Side-chain swaps in a nanobody against a methyltransferase type 11 domain-containing protein

Target, a methyltransferase type 11 domain-containing protein from the TACK group: MCNIAVIEFFHHYAEVDEFKDKVVLEIGSKYVNGSVRPFIEKFLKPKLYIGIDLEPGLYVDIVTTAEAATNIFGVNRFDVVISTEVIEHVYDWQRVINAIKEVLKPGGYIYI

Starting nanobody, numbered sequentially rather than by an antibody scheme: EVQLVESGGGLVQAGGSLRLSCVASGITISEYAMAWYRQPPGNERDWVATIVGDFTYYADSVKGRFTVSRDNAKNTLYLQMNSLEPEDTATYYCWDQENEIWGQGTLVTVSS

Computed backbone of the complex, before any changes:
Amino acid sequence: MCNIAVIEFFHHYAEVDEFKDKVVLEIGSKYVNGSVRPFIEKFLKPKLYIGIDLEPGLYVDIVTTAEAATNIFGVNRFDVVISTEVIEHVYDWQRVINAIKEVLKPGGYIYI
Amino acid sequence: EVQLVESGGGLVQAGGSLRLSCVASGITISEYAMAWYRQPPGNERDWVATIVGDFTYYADSVKGRFTVSRDNAKNTLYLQMNSLEPEDTATYYCWDQENEIWGQGTLVTVSS
């Protein structure tokens, strides 16, 4: 779930050079009441945008856990990882953070 | 109306191969995320494979055995399944993330 404040944050602070031609992973990507993905894809033009979530739905490319991301994608694969509001609902959030660190390239960006 | 129709399922011996097809109508599938899921008897629907642009991703249980691809001229998504195992027995579904639609499913039964 992505509330309006997170969407407004991206509208105000996300820079084109952070996203253009970049490989992006969004964890917790299922559309409920809003999504940052349409803004990023339309205006920031990443090379690849992949959304993962626990249930199928709009903006969910792969139904999987965040902990499985390294096994699916490999290490050092993403320039940007977006994980809005996911960590506050996950019991073992350290495992999620570790998976994010593994799939993220050196010098990559994290939006949490 | 957007429709996805799977075919190519059937009964096959362990170690055998099948190719599933998913013909789309009402959309052009060439640049959208498309996926295969499967629902084993009495179980929940599991992710199998996703194709996004030219990139492909696979669940661990099928990696190295299954290949997802698409043919733009035929507006068709494929799943090539090799080295089939009894655990691959399931109804296989095609999924279109953008339009949030499922195909009707095609049953694959792998006997030992």
């Amino acid at each position: 779930m992505c509330n309006i404040a997170v969407i407004e944050f991206f509208h105000h602070y996300a820079e084109v050079d952070e996203f253009k031609d970049k490989v992006v992973l969004e964890i917790g990507s299922k559309y409920v009441n809003g999504s940052v993905r349409p803004f990023i894809e339309k205006f920031l033009k990443p090379k690849l945008y992949i959304g993962i979530d626990l249930e199928p739905g709009l903006y969910v490319d792969i139904v999987t856990t965040a902990e499985a991301a390294t096994n699916i994608f490999g290490v050092n694969r993403f320039d940007v990882v977006i994980s809005t509001e996911v960590i506050e609902h996950v019991y073992d959030w350290q495992r999620v953070i570790n998976a994010i660190k593994e799939v993220l390239k050196p010098g990559g960006y994290i939006y949490i | 109306e957007v429709q996805l129709v799977e075919s190519g399922g059937g009964l096959v011996q362990a170690g055998g191969s099948l190719r599933l097809s998913c013909v789309a109508s009402g959309i052009t599938i060439s640049e959208y995320a498309m996926a295969w899921y499967r629902q084993p008897p009495g179980n929940e629907r599991d992710w199998v494979a996703t194709i996004v642009g030219d990139f492909t991703y696979y669940a661990d249980s099928v990696k190295g055995r299954f290949t997802v691809s698409r043919d733009n001229a035929k507006n068709t998504l494929y799943l090539q399944m090799n080295s089939l195992e009894p655990e691959d027995t399931a109804t296989y579904y095609c999924w279109d993330q953008e339009n949030e639609i499922w195909g009707q499913g095609t049953l694959v039964t792998v006997s030992s």

All structures were predicted, and the binding outcomes were computed from them rather than measured.

Round 1. G53Q improved predicted binding over the starting design. Gly53, in the binder's CDR2, had no stable contact, whereas the glutamine just reached the target's Lys47 and Leu48. Adding a side chain may have extended the interface, although such light contact explained little. This variant became the current lead.

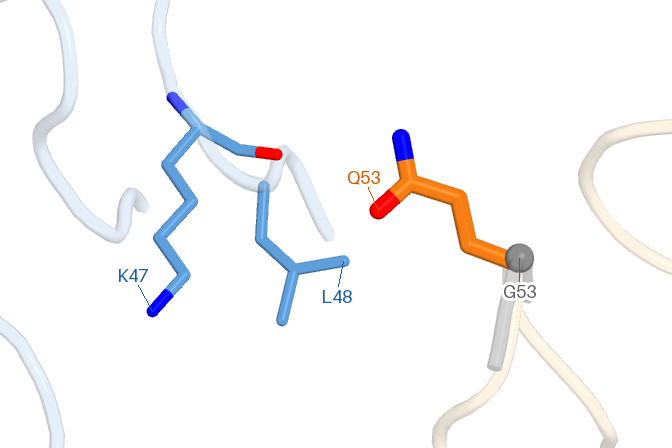
G53Q beside target Lys47 and Leu48, with the old side chain in gray, the new one in orange and target residues in blue. Each close-up shows one of several predicted models, with close polar atoms joined by dashes; only those that persist from model to model count as bonds in the text.

Round 2. F55Y+Q97R left predicted binding unchanged, and neither swap was kept. Either ring at CDR2 position 55 rested on the target's Leu48. In CDR3, Gln97 had hydrogen-bonded to the target's Asp61 and Tyr59 backbone. Arginine lost the backbone bond and formed a salt bridge with Asp61, but lay near the target's Arg37, whose like charge may have offset the gain.

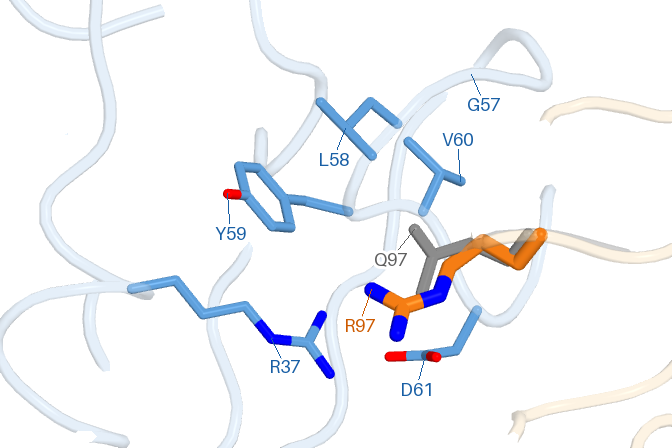
Q97R with target Arg37, Tyr59, Val60 and Asp61.

Round 3. With Y32F, computed binding stayed level. The binder's Tyr32, in CDR1, had hydrogen-bonded to the backbone of target Tyr49, while phenylalanine, lacking the hydroxyl, made no lasting contact. That bond appeared dispensable, and the current lead was retained.

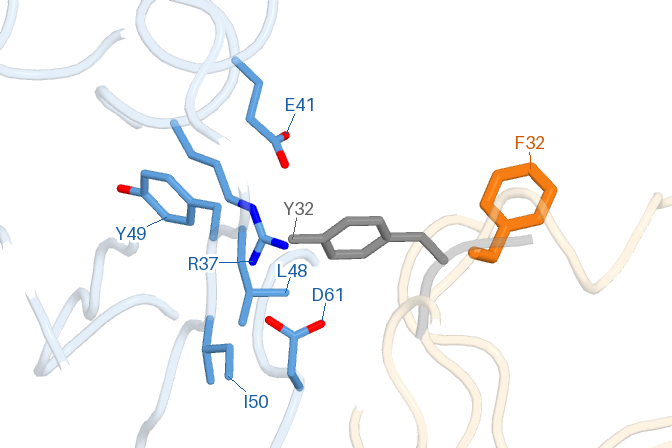
Y32F near target Leu48, Tyr49 and Ile50.

Round 4. Y57Q came out far behind in the prediction and was dropped. The binder's Tyr57, in CDR2, had lain against a hydrophobic patch formed by the target's Ile50, Ile62, Ile72 and Phe73. With glutamine, the nanobody could not be placed reliably, which suggested that a flexible polar side chain was a poor substitute for the ring.

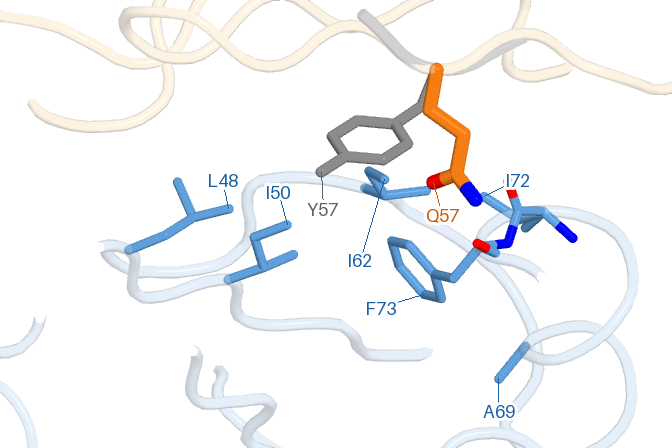
Y57Q, overlaid on the earlier design's pose, with target Ile50, Ile62, Ile72 and Phe73.

Round 5. V52L+Y57G was predicted to impair binding severely. The binder's Val52, in CDR2, had touched target Leu48, and glycine left no side chain to cover the patch beneath Tyr57. No dependable pose emerged. Loss of the ring was the likelier cause, but the leucine's effect could not be separated, and both swaps were discarded.

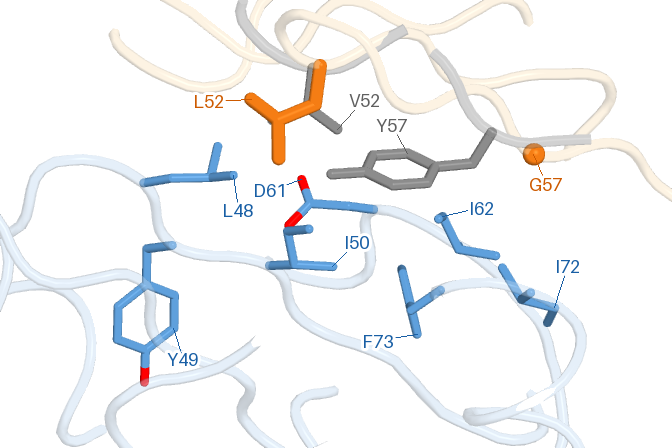
V52L+Y57G with target Leu48, Ile50, Ile62, Ile72 and Phe73.

Round 6. Y32M+A33S was predicted to boost binding. In CDR1, Met32 gave up the bond to the target's Tyr49 backbone and found no stable partner. Ala33 had merely rested against target Asp61, whereas Ser33 hydrogen-bonded to it, and the binder's Val52 gained contact with target Ile50. A small hydroxyl beside a carboxylate was a plausible benefit, though neither swap was tested alone. Both joined G53Q in the current lead.

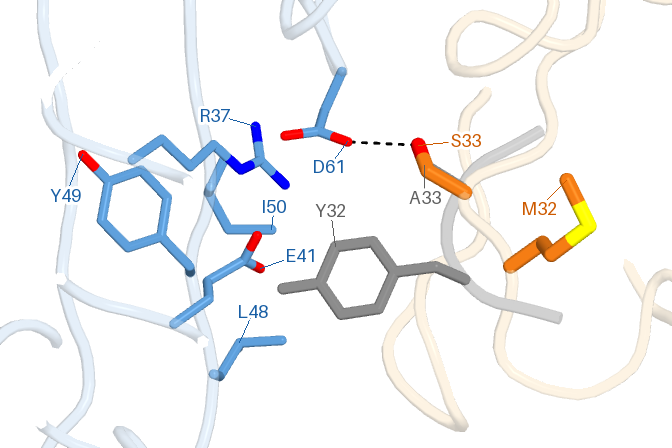
Y32M+A33S near target Tyr49, Ile50 and Asp61.

Round 7. Q97R on its own made no appreciable difference to predicted binding and was not adopted. Arginine traded glutamine's hydrogen bond to the target's Tyr59 backbone for one to the Leu58 backbone, and formed a salt bridge with Asp61. Repulsion from the target's nearby Arg37 may again have cancelled the advantage.

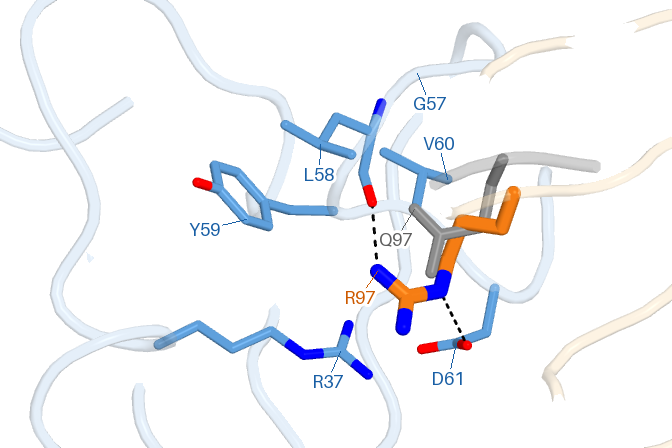
Q97R with target Arg37, Leu58, Tyr59 and Asp61.

Round 8. Computed binding went down sharply with Y57D+Y58W, which was rejected. The binder's Tyr58 had only grazed target Ile72, while its neighbor Tyr57 had covered the hydrophobic patch. The variant's placement was uncertain. Burying a charged aspartate among nonpolar residues would probably have been costly, although the bulky tryptophan may also have contributed.

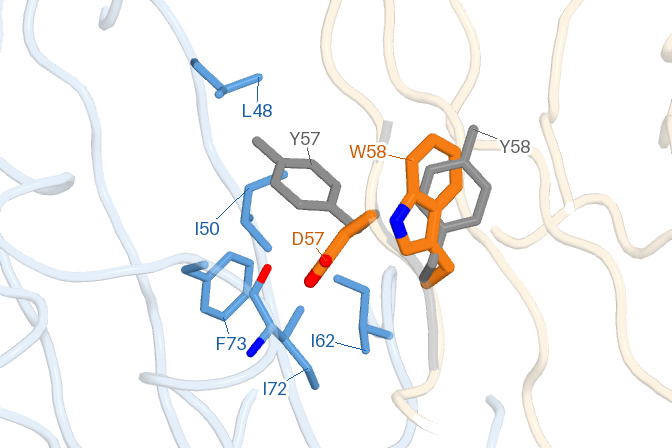
Y57D+Y58W, overlaid on the earlier design's pose, with target Ile50, Ile62, Ile72 and Phe73.

Round 9. T28I+Q97R ran level with the current lead in the prediction and was set aside. Neither threonine nor isoleucine at CDR1 position 28 engaged the target consistently. Arg97 again paired with target Asp61 close to Arg37, and the binder's Glu100 picked up contact with target Gly57, without evident benefit.

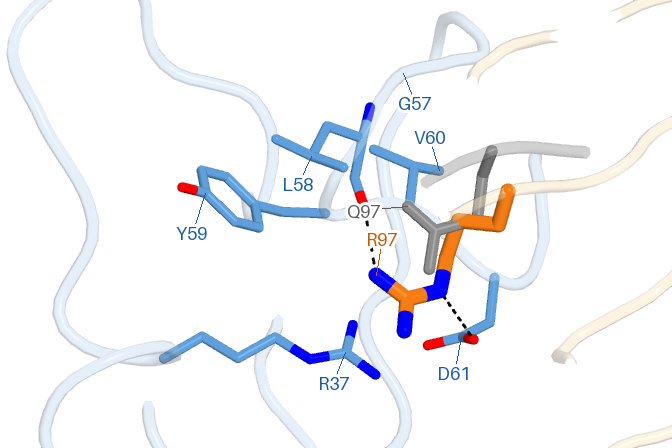
Q97R with target Arg37, Gly57, Leu58 and Asp61.

Round 10. Predicted binding was unchanged by V52I. In the current lead, Val52 touched the target's Leu48, Ile50 and Asp61, whereas isoleucine kept only Leu48. The position apparently tolerated a slightly larger branched side chain without profiting from it, and valine stayed.

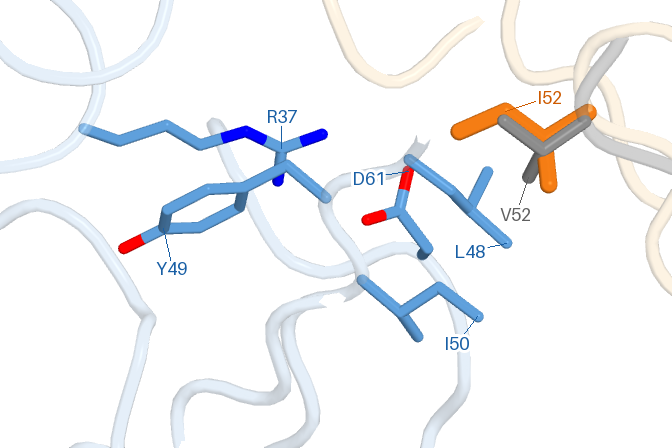
V52I with target Leu48, Ile50 and Asp61.

Round 11. Q53D+Y57M greatly reduced predicted binding and was not kept. The current lead's Gln53 hydrogen-bonded to the backbone of target Lys47, a bond that the shorter aspartate might not reproduce. Methionine preserved hydrophobicity at binder position 57 but lacked the flat, rigid ring. Without a trustworthy pose, the loss could not be divided between the swaps.

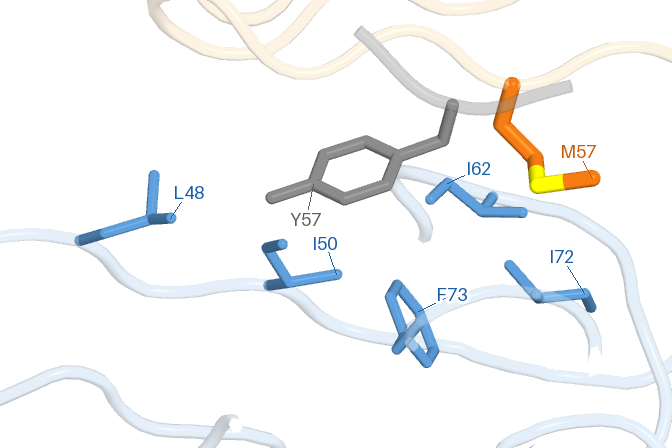
Y57M with target Ile50, Ile62, Ile72 and Phe73.

Round 12. F55Y alone neither raised nor lowered computed binding. Tyrosine leaned on the target's Leu48 just as phenylalanine had, so the shared ring seemed to supply the contact and the hydroxyl to add nothing. The binder kept Phe55.

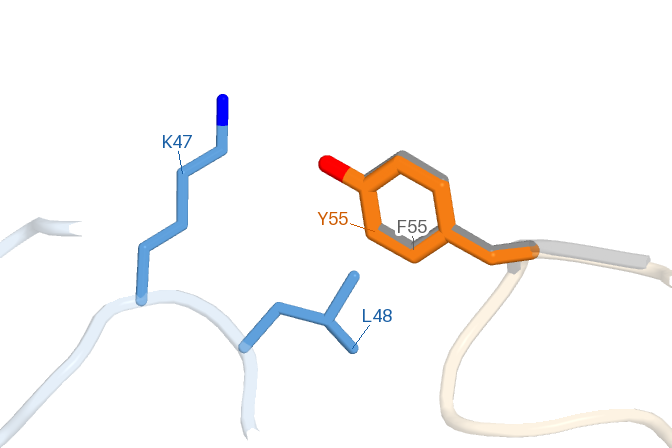
F55Y beside target Lys47 and Leu48.

Round 13. Y57I was predicted to diminish binding substantially. Isoleucine still met the target's Ile62, Ile72 and Phe73 but no longer reached Ile50, which the binder's Phe55 now touched instead. Hydrophobicity alone appeared insufficient without the ring's breadth, and the swap was dropped.

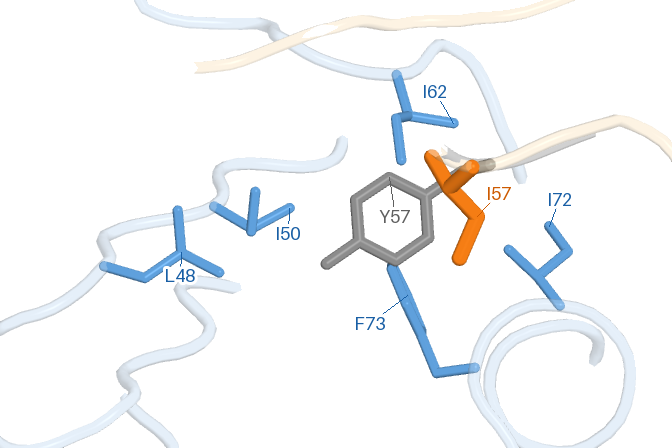
Y57I with target Ile50, Ile62, Ile72 and Phe73.

Round 14. Y57L also fell far behind the current lead in the prediction. Leucine held on to the target's Ile62 and Phe73 but lost Ile50 and Ile72. Incomplete coverage of the patch was again a likely reason, and Tyr57 remained in the binder.

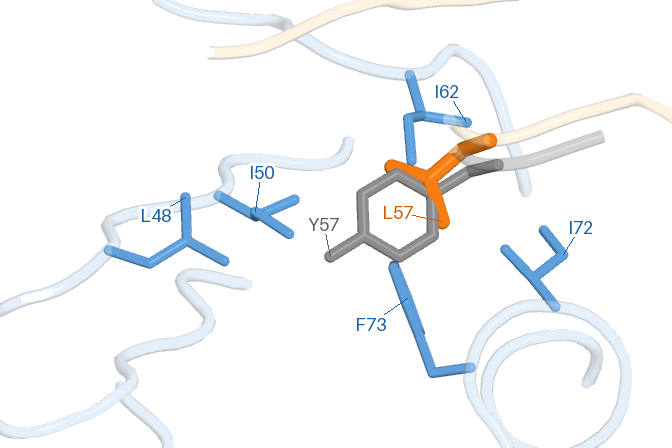
Y57L with target Ile50, Ile62, Ile72 and Phe73.

Round 15. Y57V reduced predicted binding, though less than isoleucine or leucine had, and was rejected. Valine contacted the target's Ile62, Ile72 and Phe73 but missed Ile50. The binder's Phe55 gained target Ile50 and Phe73, and its Glu100 gained target Gly57. The smaller valine may have left room for the Phe55 ring to compensate in part.

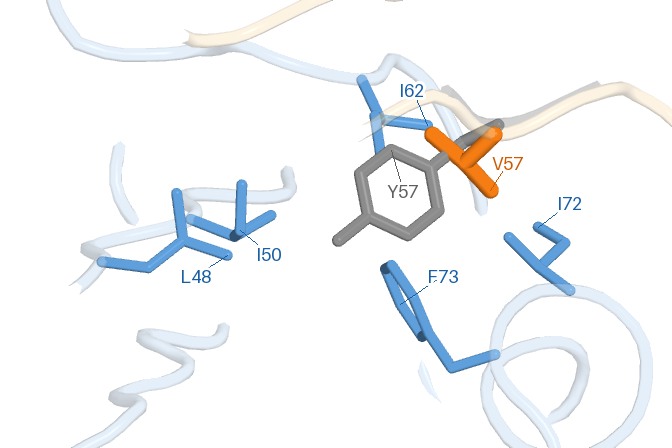
Y57V with target Ile50, Ile62, Ile72 and Phe73.

Round 16. With V52N+Y57I, computed binding went down steeply, and the current lead stood. Asparagine put a polar amide where Val52 had met the target's Leu48 and Ile50, and no reliable arrangement of the complex was found. Y57I had already caused a large predicted loss alone, so the asparagine's share remained unclear.

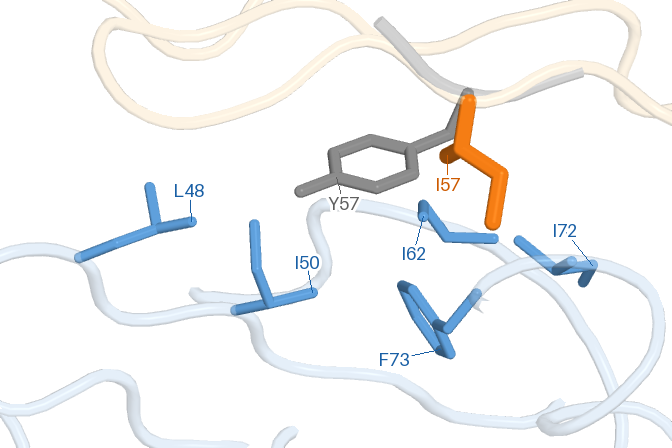
Y57I, overlaid on the earlier design's pose, with target Ile50, Ile62, Ile72 and Phe73.

Round 17. V52I+F55Y left predicted binding about where it was and was not carried forward. Both new side chains rested on the target's Leu48, while Ile52 again lacked valine's contacts with target Ile50 and Asp61. These conservative swaps were as neutral together as apart.

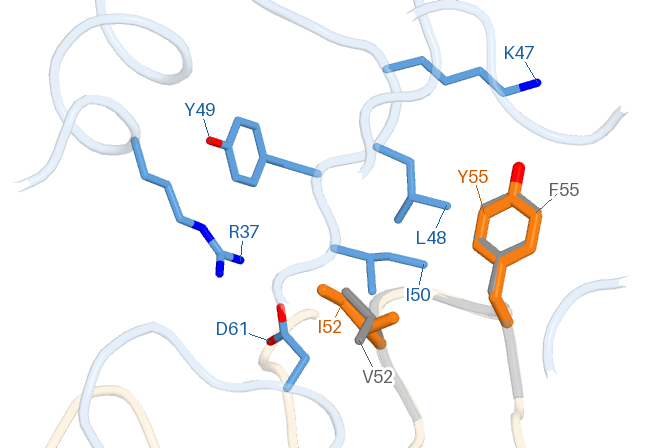
V52I+F55Y with target Leu48, Ile50 and Asp61.

Round 18. Q53I matched the current lead in the prediction and was not adopted. Isoleucine could not make glutamine's hydrogen bond to the target's Lys47 backbone and only brushed Lys47 and Leu48. The predicted gain over glycine in round 1 therefore probably did not depend on that bond.

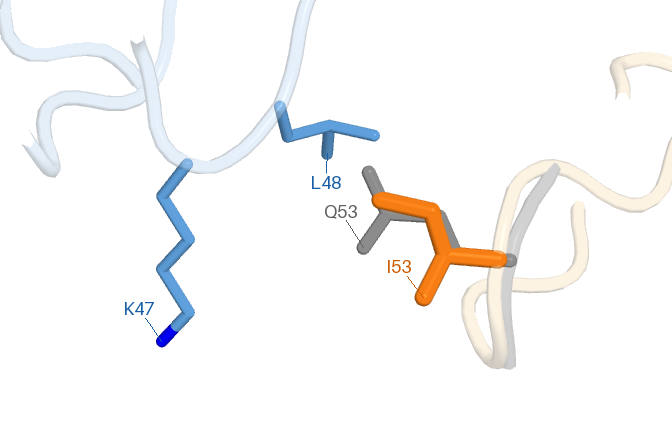
Q53I beside target Lys47 and Leu48.

Round 19. T50M+Y57W was predicted to impair binding heavily and was discarded. The binder's Thr50, in CDR2, had hydrogen-bonded to the target's Asp61 backbone and nestled against Asp61 and Ile62. Methionine removed that hydroxyl, and tryptophan enlarged the ring at position 57. The pose became unreliable, perhaps through crowding, but neither swap could be singled out.

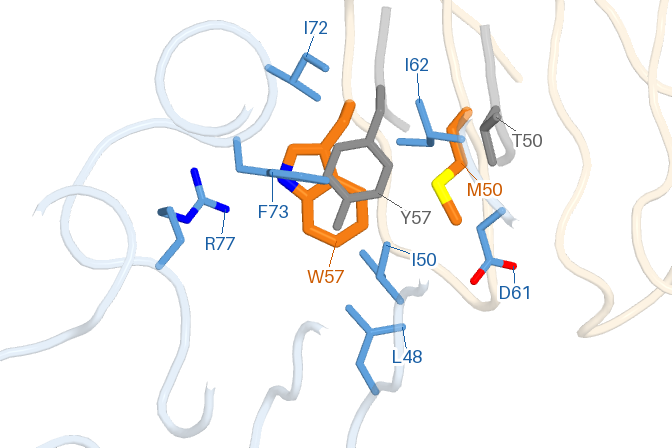
T50M+Y57W with target Ile50, Asp61, Ile62, Ile72 and Phe73.

The best design overall was that of round 6, carrying Y32M+A33S+G53Q. It came out far ahead of the start in the prediction, with a moderately confident interface.

Final nanobody: EVQLVESGGGLVQAGGSLRLSCVASGITISEMSMAWYRQPPGNERDWVATIVQDFTYYADSVKGRFTVSRDNAKNTLYLQMNSLEPEDTATYYCWDQENEIWGQGTLVTVSS

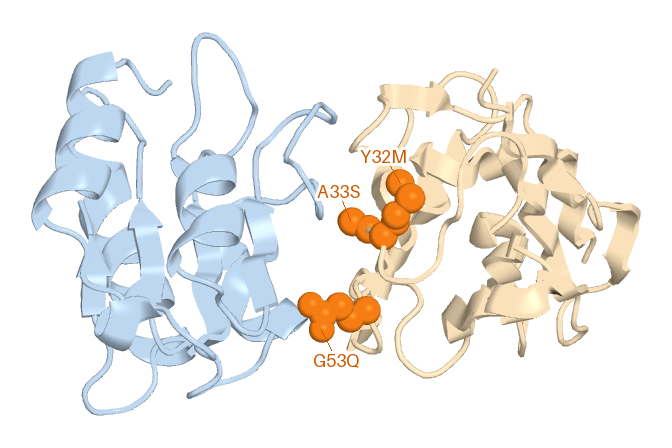
The final complex, with the target in pale blue, the binder in pale orange and side chains that differ from the start as orange spheres.

Above all, the predictions favored tyrosine at binder position 57, spanning the target's Ile50, Ile62, Ile72 and Phe73. Every variant lacking it fell behind, so smaller aliphatic or polar replacements were the clearest changes to avoid. Beside it, valine or isoleucine at 52 and phenylalanine or tyrosine at 55 suited target Leu48. Around target Asp61, the favored design placed neutral hydrogen-bond donors, Ser33, Thr50 and Gln97; arginine at 97, near target Arg37, brought no predicted gain. Position 53 did better with glutamine than glycine and accepted isoleucine, while position 32 did not need its hydroxyl.

The remaining modelled contacts were never varied: the binder's Trp47 on target Ile62 and Ile72, Tyr37 on Val63, Trp95 and Trp102 around Pro56, and backbone hydrogen bonds from Lys63 to Asn71 and from Glu100 to Leu58. Overall, the predictions favored broad aromatic cover of the target's hydrophobic patch, with uncharged polar partners for its Asp61.